Student: The target is a heavy metal transport/detoxification protein from Actinomycetes, with this sequence: MTQPSDVSRNLPMASNDTGPAESPADPGAPVTGTYAVDGMTCGHCAHAVTQELSAVAGVRDVQVDLVAGGTSTVTVVSDAPLDEAAVTAALEEAGDYTLV

The starting design is an antibody Fv: VH: QVQLVQSGAEVKKPGASVKVSCKASGYTHENGGISWVRQAPGQGIEWMGWIGLFSGETNYAQKVQGRVTMTTDRSTSTAYMDLRSLRSDDTAVYYCARAHLNYEDDKVPRVAISVWGQGTTVTVSS VL: DVVMTQSPLSLPVTLGQPASISCRSSQSLLHSNGHNFLNWFQQRPGQSPRRLIYKASNRASGVPDRFSGSGSGTDFTLKISRVEAEDVGFYYCMQNIQEPLTFGGGTKVEIK

Predicted complex (target, then binder):
Amino acid sequence: MTQPSDVSRNLPMASNDTGPAESPADPGAPVTGTYAVDGMTCGHCAHAVTQELSAVAGVRDVQVDLVAGGTSTVTVVSDAPLDEAAVTAALEEAGDYTLV
Amino acid sequence: QVQLVQSGAEVKKPGASVKVSCKASGYTHENGGISWVRQAPGQGIEWMGWIGLFSGETNYAQKVQGRVTMTTDRSTSTAYMDLRSLRSDDTAVYYCARAHLNYEDDKVPRVAISVWGQGTTVTVSS
Amino acid sequence: DVVMTQSPLSLPVTLGQPASISCRSSQSLLHSNGHNFLNWFQQRPGQSPRRLIYKASNRASGVPDRFSGSGSGTDFTLKISRVEAEDVGFYYCMQNIQEPLTFGGGTKVEIK
């Protein structure tokens, strides 16, 4: 456990950065985007979306909360806020899924 | 972005077979496929079927059922369409296209087509 | 099979002016999930088709915003807000609500 020893600061109160150190000096501070996505029906769809979004520059992590036949939630952790056009293109390539 | 490159033009006699190749690049997930369509001179576009690029699953249009075989070679990311017992009305430009295979609520996927290959002219004449 | 009927068959246009192409289907293309499974393709002279629109109104990546699709059920429209010289060619609608996938007969767009 690296990081945590200093982040001590695993205290639930202040912030996720946990303590006095400032994230402004950390150029790798991630951002999280949440997207409502229509058209996904199964685990293969979630996998395709994950693969295509992971290929977008700056993306660190992708999570899909699949709601088959409805609106699914896709959460993307990235270096900087993603261009909506890039997200739309990735969803199109994965299977013509659309942002709501 | 997916790119599709097809084999060159073919001239055949009635009764022969033709095998058209379609090399895909840029696929990043397993539910990708290749759909085949053709466009006869002065005619509309006719869908022929699809093949799952990684699964090898196929579904053929009724009009060509029994005469067509679609296959894949996963090691080269290449799809093939073999049309047998050629007739003069098989003369057309044959296209492969990127297929999205969406298995919503059933065993047969909803198929969308997007990126097209450059086309392969097949001429069947005696 | 779903029959797709396009109009007009030939559409002479003036550069910089709007153009509109109609596509009608013999059955509803509106799925119970709320999407219309209707696509538009462009085929420039000597080229293979290129997808413009999917699910009736979604512009494919790289397609200029002067192209738009609208409609639902059995009636669909492709619009070009300001026609450019490179827009010459054939335009096809296609349904993918069910197999076999079927195309409209095409609309030839040319500069008058």

How does it sit?

Tutor: H: and L: mark the antibody's heavy and light chains, target residues have no prefix, and numbering runs sequentially along each chain. In CDR-H1, H:T28 and H:H29 meet the target helix bearing A48, Q51 and E52. In CDR-H3, H:Y103 and H:E104 reach the loop residue T41. The acidic stretch holding E92, E93 and D96 is shared: H:R98 forms a salt bridge with E93, and L:R51 does so with E92 and D96, helped by L:Y54, L:K55 and L:S61. All structures and changes in binding here are computed, with nothing measured.

Student: What happens with H:Y103F and H:E104K together?

Tutor: The modelled interface deteriorates. Originally the backbone of H:Y103 hydrogen-bonds to T41, and H:E104 rests against it. The variant cannot be placed reliably, so its contacts are unknown, and I cannot separate the lost hydroxyl from the reversed charge.

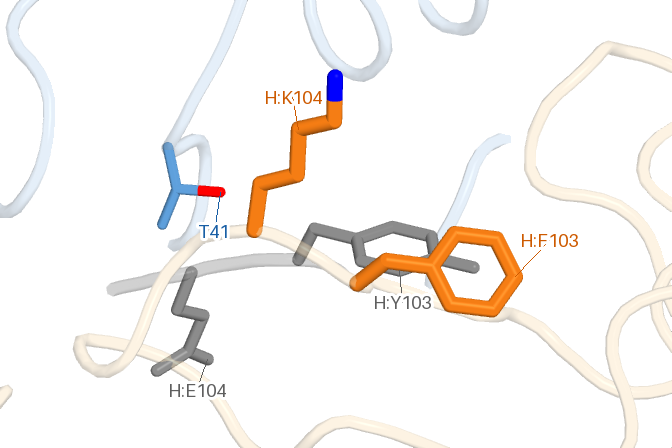
H:E104K and H:Y103F near T41, overlaid on the earlier pose, with old side chains gray, new ones orange and target residues blue. Here and below, any dashes link polar atoms that lie close in one sampled model; only those that persist from model to model count as bonds in the text.

Student: And H:H29F alone?

Tutor: It makes the modelled interface deteriorate. H:H29 lies against A48, E52 and A94 and hydrogen-bonds to the E93 backbone. Phenylalanine keeps a ring but cannot make that bond, which may be why no dependable pose emerges.

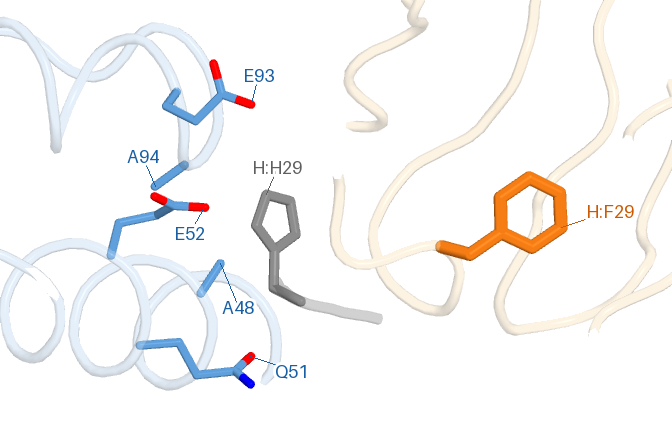
H:H29F overlaid on the earlier pose, with A48, Q51, E52, E93 and A94.

Student: Suppose H:H29F comes with H:E104D.

Tutor: The modelled interface deteriorates sharply against the start, again with an uncertain placement. This is a larger drop than with H:H29F alone, suggesting that aspartate adds a cost. It keeps the charge but may be too short to lie against T41.

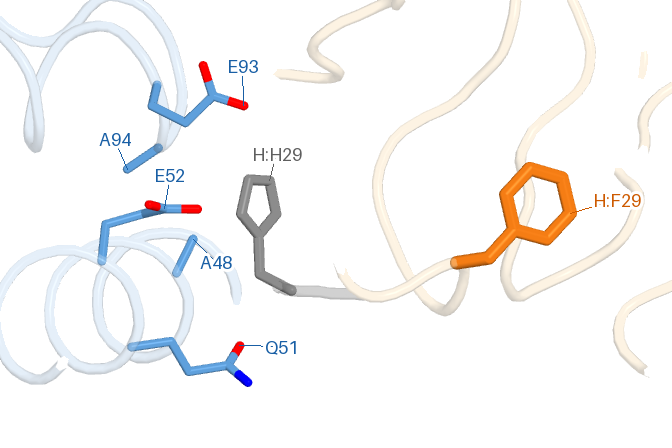
H:H29F from the paired design, overlaid on the earlier pose beside A48, Q51, E52, E93 and A94.

Student: What about H:R98H with H:Y103S?

Tutor: There is a large deterioration in the modelled interface. H:R98 engages both the carboxylate and the backbone of E93, a job poorly suited to the shorter, mostly neutral histidine. Serine also removes the ring from the residue whose backbone holds T41. Without a trustworthy pose, either could be responsible.

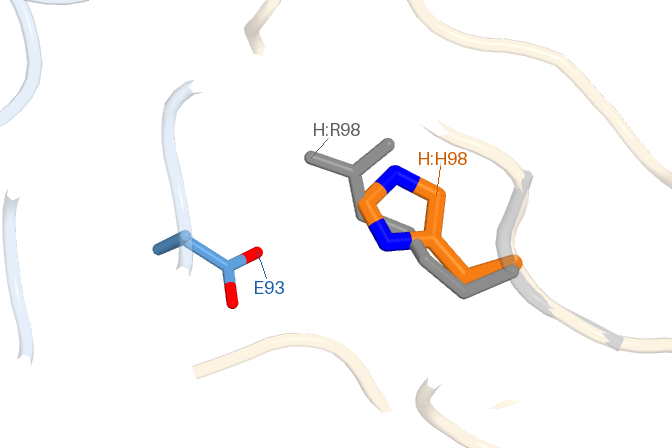
H:R98H beside E93, overlaid on the earlier pose.

Student: How does H:T28S fare?

Tutor: The modelled interface holds about level. Threonine hydrogen-bonds to E52 and, through its backbone, to Q51, while serine only grazes E52. Elsewhere L:S61 gains a bond to E92 and H:R98 loses its bond to the E93 backbone. The threonine's bonds seem dispensable, and the start remains the running best.

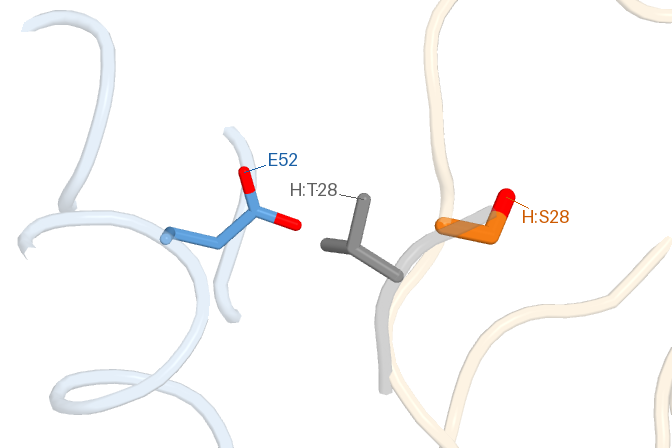
H:T28S beside E52.

Student: What does L:A60R do, in CDR-L2?

Tutor: The modelled interface improves, and this design becomes the running best. Arginine, like alanine, only brushes E92. Around it, L:Y54 and L:S61 gain hydrogen bonds to E92 and L:Y54 settles against T98, while H:H100 loses its bond to the E92 backbone and L:R51 its salt bridge with E92. Positive charge plausibly suits this acidic patch, though the arginine's own contacts don't explain the gain.

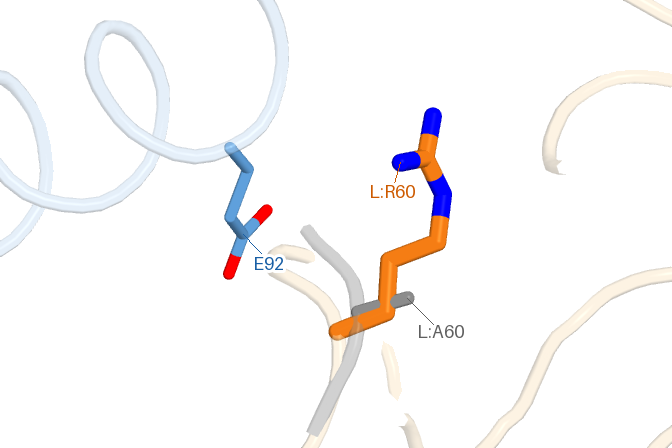
L:A60R beside E92.

Student: From there, what about H:N31G with L:R60Q?

Tutor: Against the running best, the modelled interface deteriorates. H:N31 touches H44 and hydrogen-bonds to its backbone, whereas glycine merely skims Q51. Glutamine removes the charge at L:60 and makes no lasting contact. The antibody also adopts a different pose, so the loss cannot be pinned on one site.

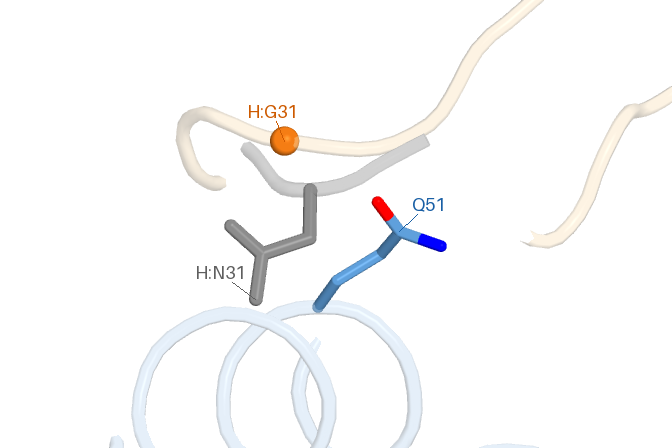
H:N31G near Q51, with the old binder overlaid on the new pose.

Student: And L:R60Y together with L:S61R?

Tutor: With that pair the modelled interface deteriorates. Tyrosine leans on E92, and the new arginine stays against A89, trading serine's hydrogen bonds to E92 for salt bridges with E92 and E93. However, H:N102 loses its bond to T41, and L:Y54 leaves T98. Attractive local contacts may come at the expense of fit elsewhere.

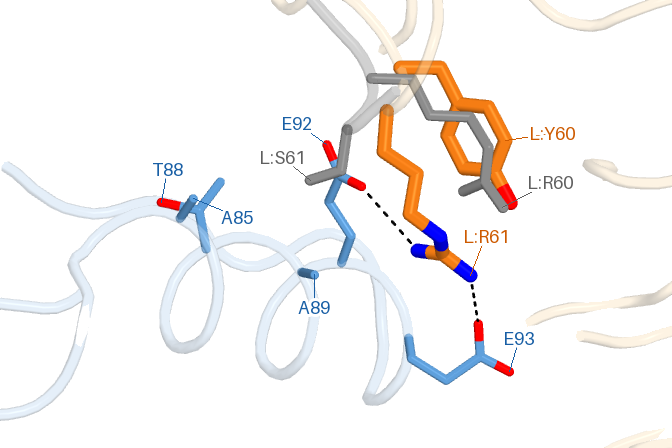
L:S61R and L:R60Y with A85, T88, A89, E92 and E93.

Student: What if L:R60Y is paired with H:N102Y instead?

Tutor: The modelled interface deteriorates severely. H:N102 hydrogen-bonds to T41 and the G39 backbone, and a bulky ring may not fit against that loop. The variant has no reliable placement, unlike the previous design carrying L:R60Y, which casts suspicion on H:N102Y without isolating it.

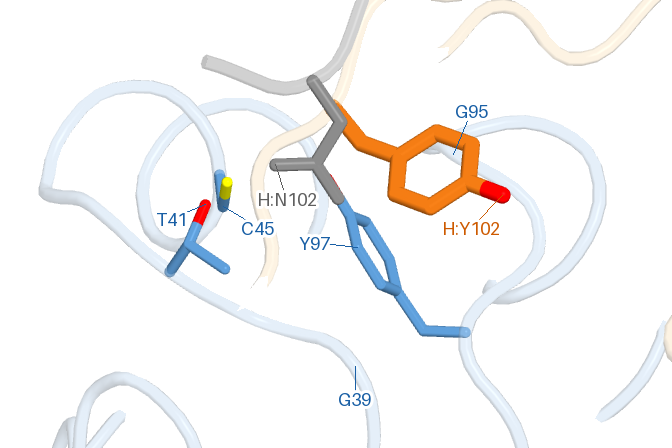
H:N102Y overlaid on the earlier pose, among G39, T41, C45, G95 and Y97.

Student: How about L:Y54Q and L:S61M?

Tutor: They bring a steep deterioration in the modelled interface. The framework residue L:Y54 lies across E92, D96 and T98, and both it and L:S61 hydrogen-bond to E92. Methionine has no hydroxyl to offer that carboxylate, but the pose is too uncertain to show which mutation matters.

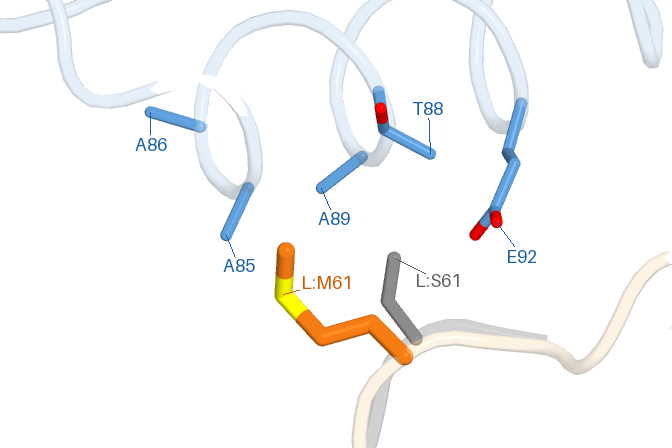
L:S61M overlaid on the earlier pose, with A85, A86, T88, A89 and E92.

Student: What comes of H:Y27H with H:N102D?

Tutor: The modelled interface improves, so both join L:A60R in the running best. Histidine hydrogen-bonds to E52, where tyrosine had no stable contact. Aspartate exchanges the bonds to G39 and T41 for one to Y97, whose hydroxyl would suit a carboxylate. CDR-H1 rearranges too: H:H29 lets go of E93 and A94 and bonds to E52 in place of H:T28, while H:E30 touches and bonds to H44. Neither mutation can take the credit alone.

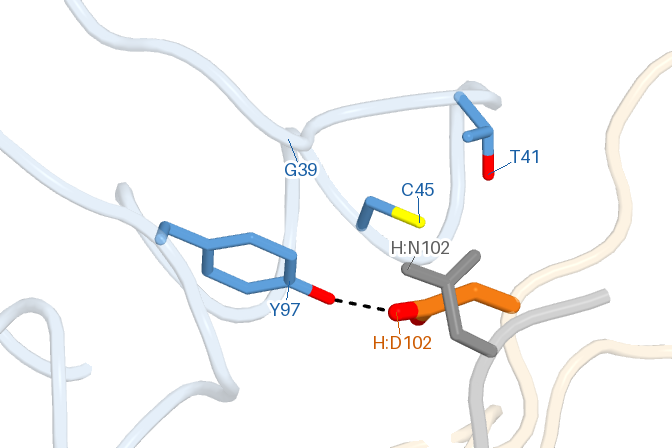
H:N102D with G39, T41, C45 and Y97.

Student: And H:H100P combined with L:Y54Q?

Tutor: Here the modelled interface deteriorates greatly. H:H100 sits against A94 and G95 and hydrogen-bonds to the A94 backbone. Proline touches E92, G95 and D96 but cannot donate a hydrogen bond. Glutamine bonds to D96 and stays against T98, giving up E92. The pose shifts, with H:H29 leaving A48 and H:E30 leaving H44, and new contacts from H:H27 and H:N31 apparently do not compensate.

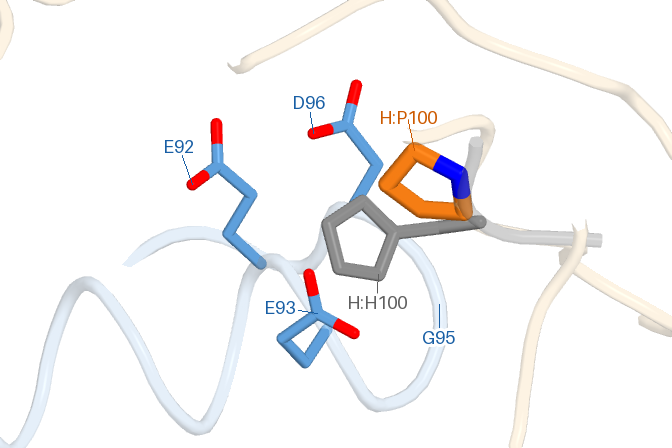
H:H100P with E92, E93, G95 and D96, the old binder overlaid on the new pose.

Student: What about H:G32N and L:Y54N?

Tutor: The modelled interface improves, and both are carried into the running best. H:32 has no persistent target contact before or after. At L:54, asparagine replaces tyrosine's broad contact with a hydrogen bond to D96. L:R60 now rests on E92 and forms a salt bridge with D96, and H:H29 gains a bond to Q51, although L:K55 loses some contact with D96. Removing the ring may make room for the arginine, but an indirect effect of H:G32N is also possible.

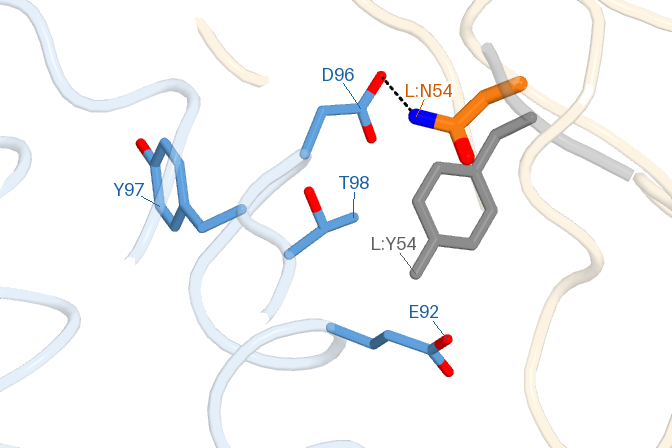
L:Y54N with E92, D96, Y97 and T98.

Student: What does H:H29Y do to this design?

Tutor: The modelled interface is essentially unchanged, so the histidine stays. Tyrosine still covers A48, Q51 and E52 and keeps the hydrogen bond to E52, losing the one to Q51, while L:H35 gains a bond to D38. Together with the phenylalanine result, from an earlier background, this suggests that the site prefers a ring that can hydrogen-bond.

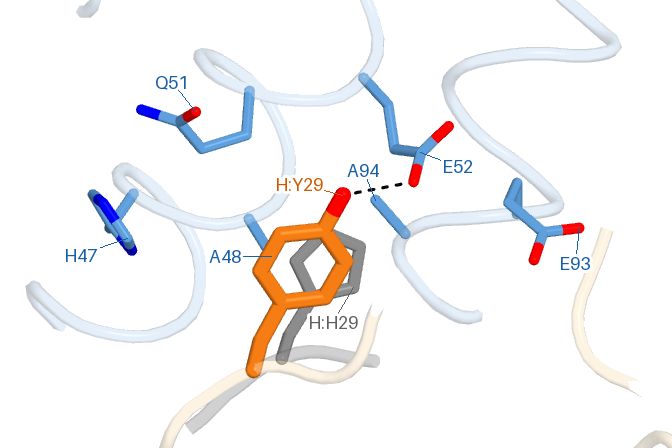
H:H29Y with H47, A48, Q51, E52, E93 and A94.

Student: And H:N31I with L:R60K?

Tutor: The modelled interface deteriorates heavily. Isoleucine touches H44 just as asparagine does. Lysine stays against E92 but forms its salt bridge there instead of with D96. In CDR-H3, H:H100 loses its bond to A94, and H:D102 parts from C45 and Y97. Those losses may explain the drop, though either mutation could cause them.

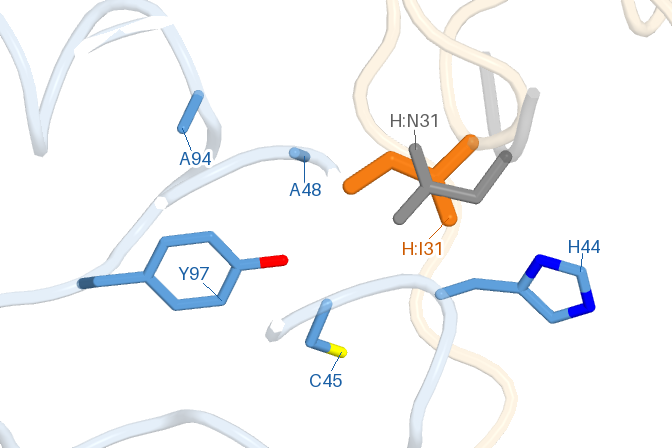
H:N31I with H44, C45, A48, A94 and Y97.

Student: What happens with H:R98N and H:Y103M?

Tutor: The result is a major deterioration of the modelled interface. Asparagine, short and neutral, loses arginine's hold on E93, and methionine only skims T41 and C42, without the backbone bond. H:V2 also loses its bond to E93, H:D102 leaves C45, and H:N31 moves from H44 to Y97. The cost probably reflects this widespread loosening.

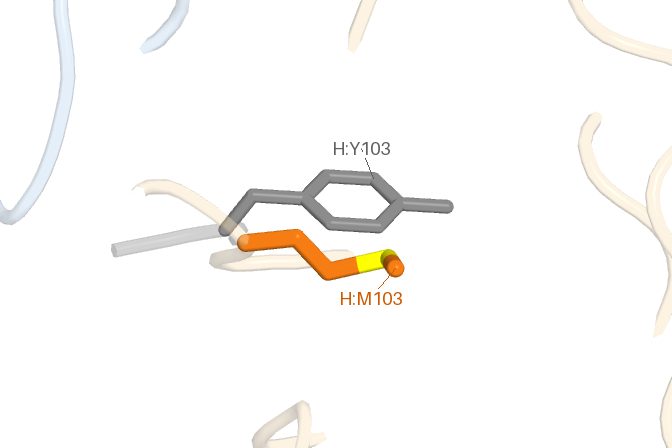
H:Y103M, with no target residue close enough to be drawn.

Student: Which design comes out best overall?

Tutor: The one carrying H:Y27H, H:G32N, H:N102D, L:Y54N and L:A60R. Its modelled interface is confident and greatly improved over the start. Its sequence is: VH: QVQLVQSGAEVKKPGASVKVSCKASGHTHENNGISWVRQAPGQGIEWMGWIGLFSGETNYAQKVQGRVTMTTDRSTSTAYMDLRSLRSDDTAVYYCARAHLDYEDDKVPRVAISVWGQGTTVTVSS VL: DVVMTQSPLSLPVTLGQPASISCRSSQSLLHSNGHNFLNWFQQRPGQSPRRLINKASNRRSGVPDRFSGSGSGTDFTLKISRVEAEDVGFYYCMQNIQEPLTFGGGTKVEIK

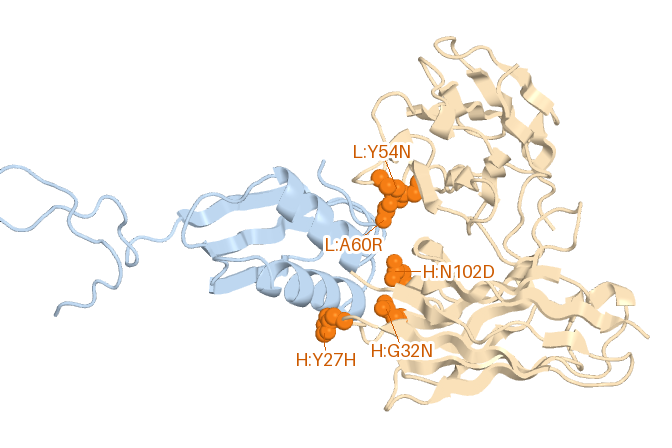
The whole final complex, with the target pale blue, the binder pale orange and side chains that differ from the start as orange spheres.

Student: So what does this target want from a binder?

Tutor: The predictions favor long positive side chains and small hydrogen-bond donors along the acidic stretch: H:R98 at E93, L:R51 and L:R60 at D96, L:N54 beside D96 and L:S61 at E92. L:K55 and H:H100 hold the nearby target backbone.

Against A48, Q51 and E52, they favor a polar ring at H:29, either histidine or tyrosine, with H:E30 and H:N31 meeting H44. The bond from H:H27 to E52 does not feature in the final interface. In CDR-H3, they favor a compact polar residue, H:D102, at C45 and Y97, with H:Y103 and H:E104 retained at T41.

The clearest thing to avoid is phenylalanine at H:29. Shortening H:R98, proline at H:100, a bulky H:102 or L:61, glutamine at L:54, and replacing H:N31, H:Y103, H:E104 or L:R60 all accompany poorer predicted binding, but only in paired mutations, so those warnings are less certain.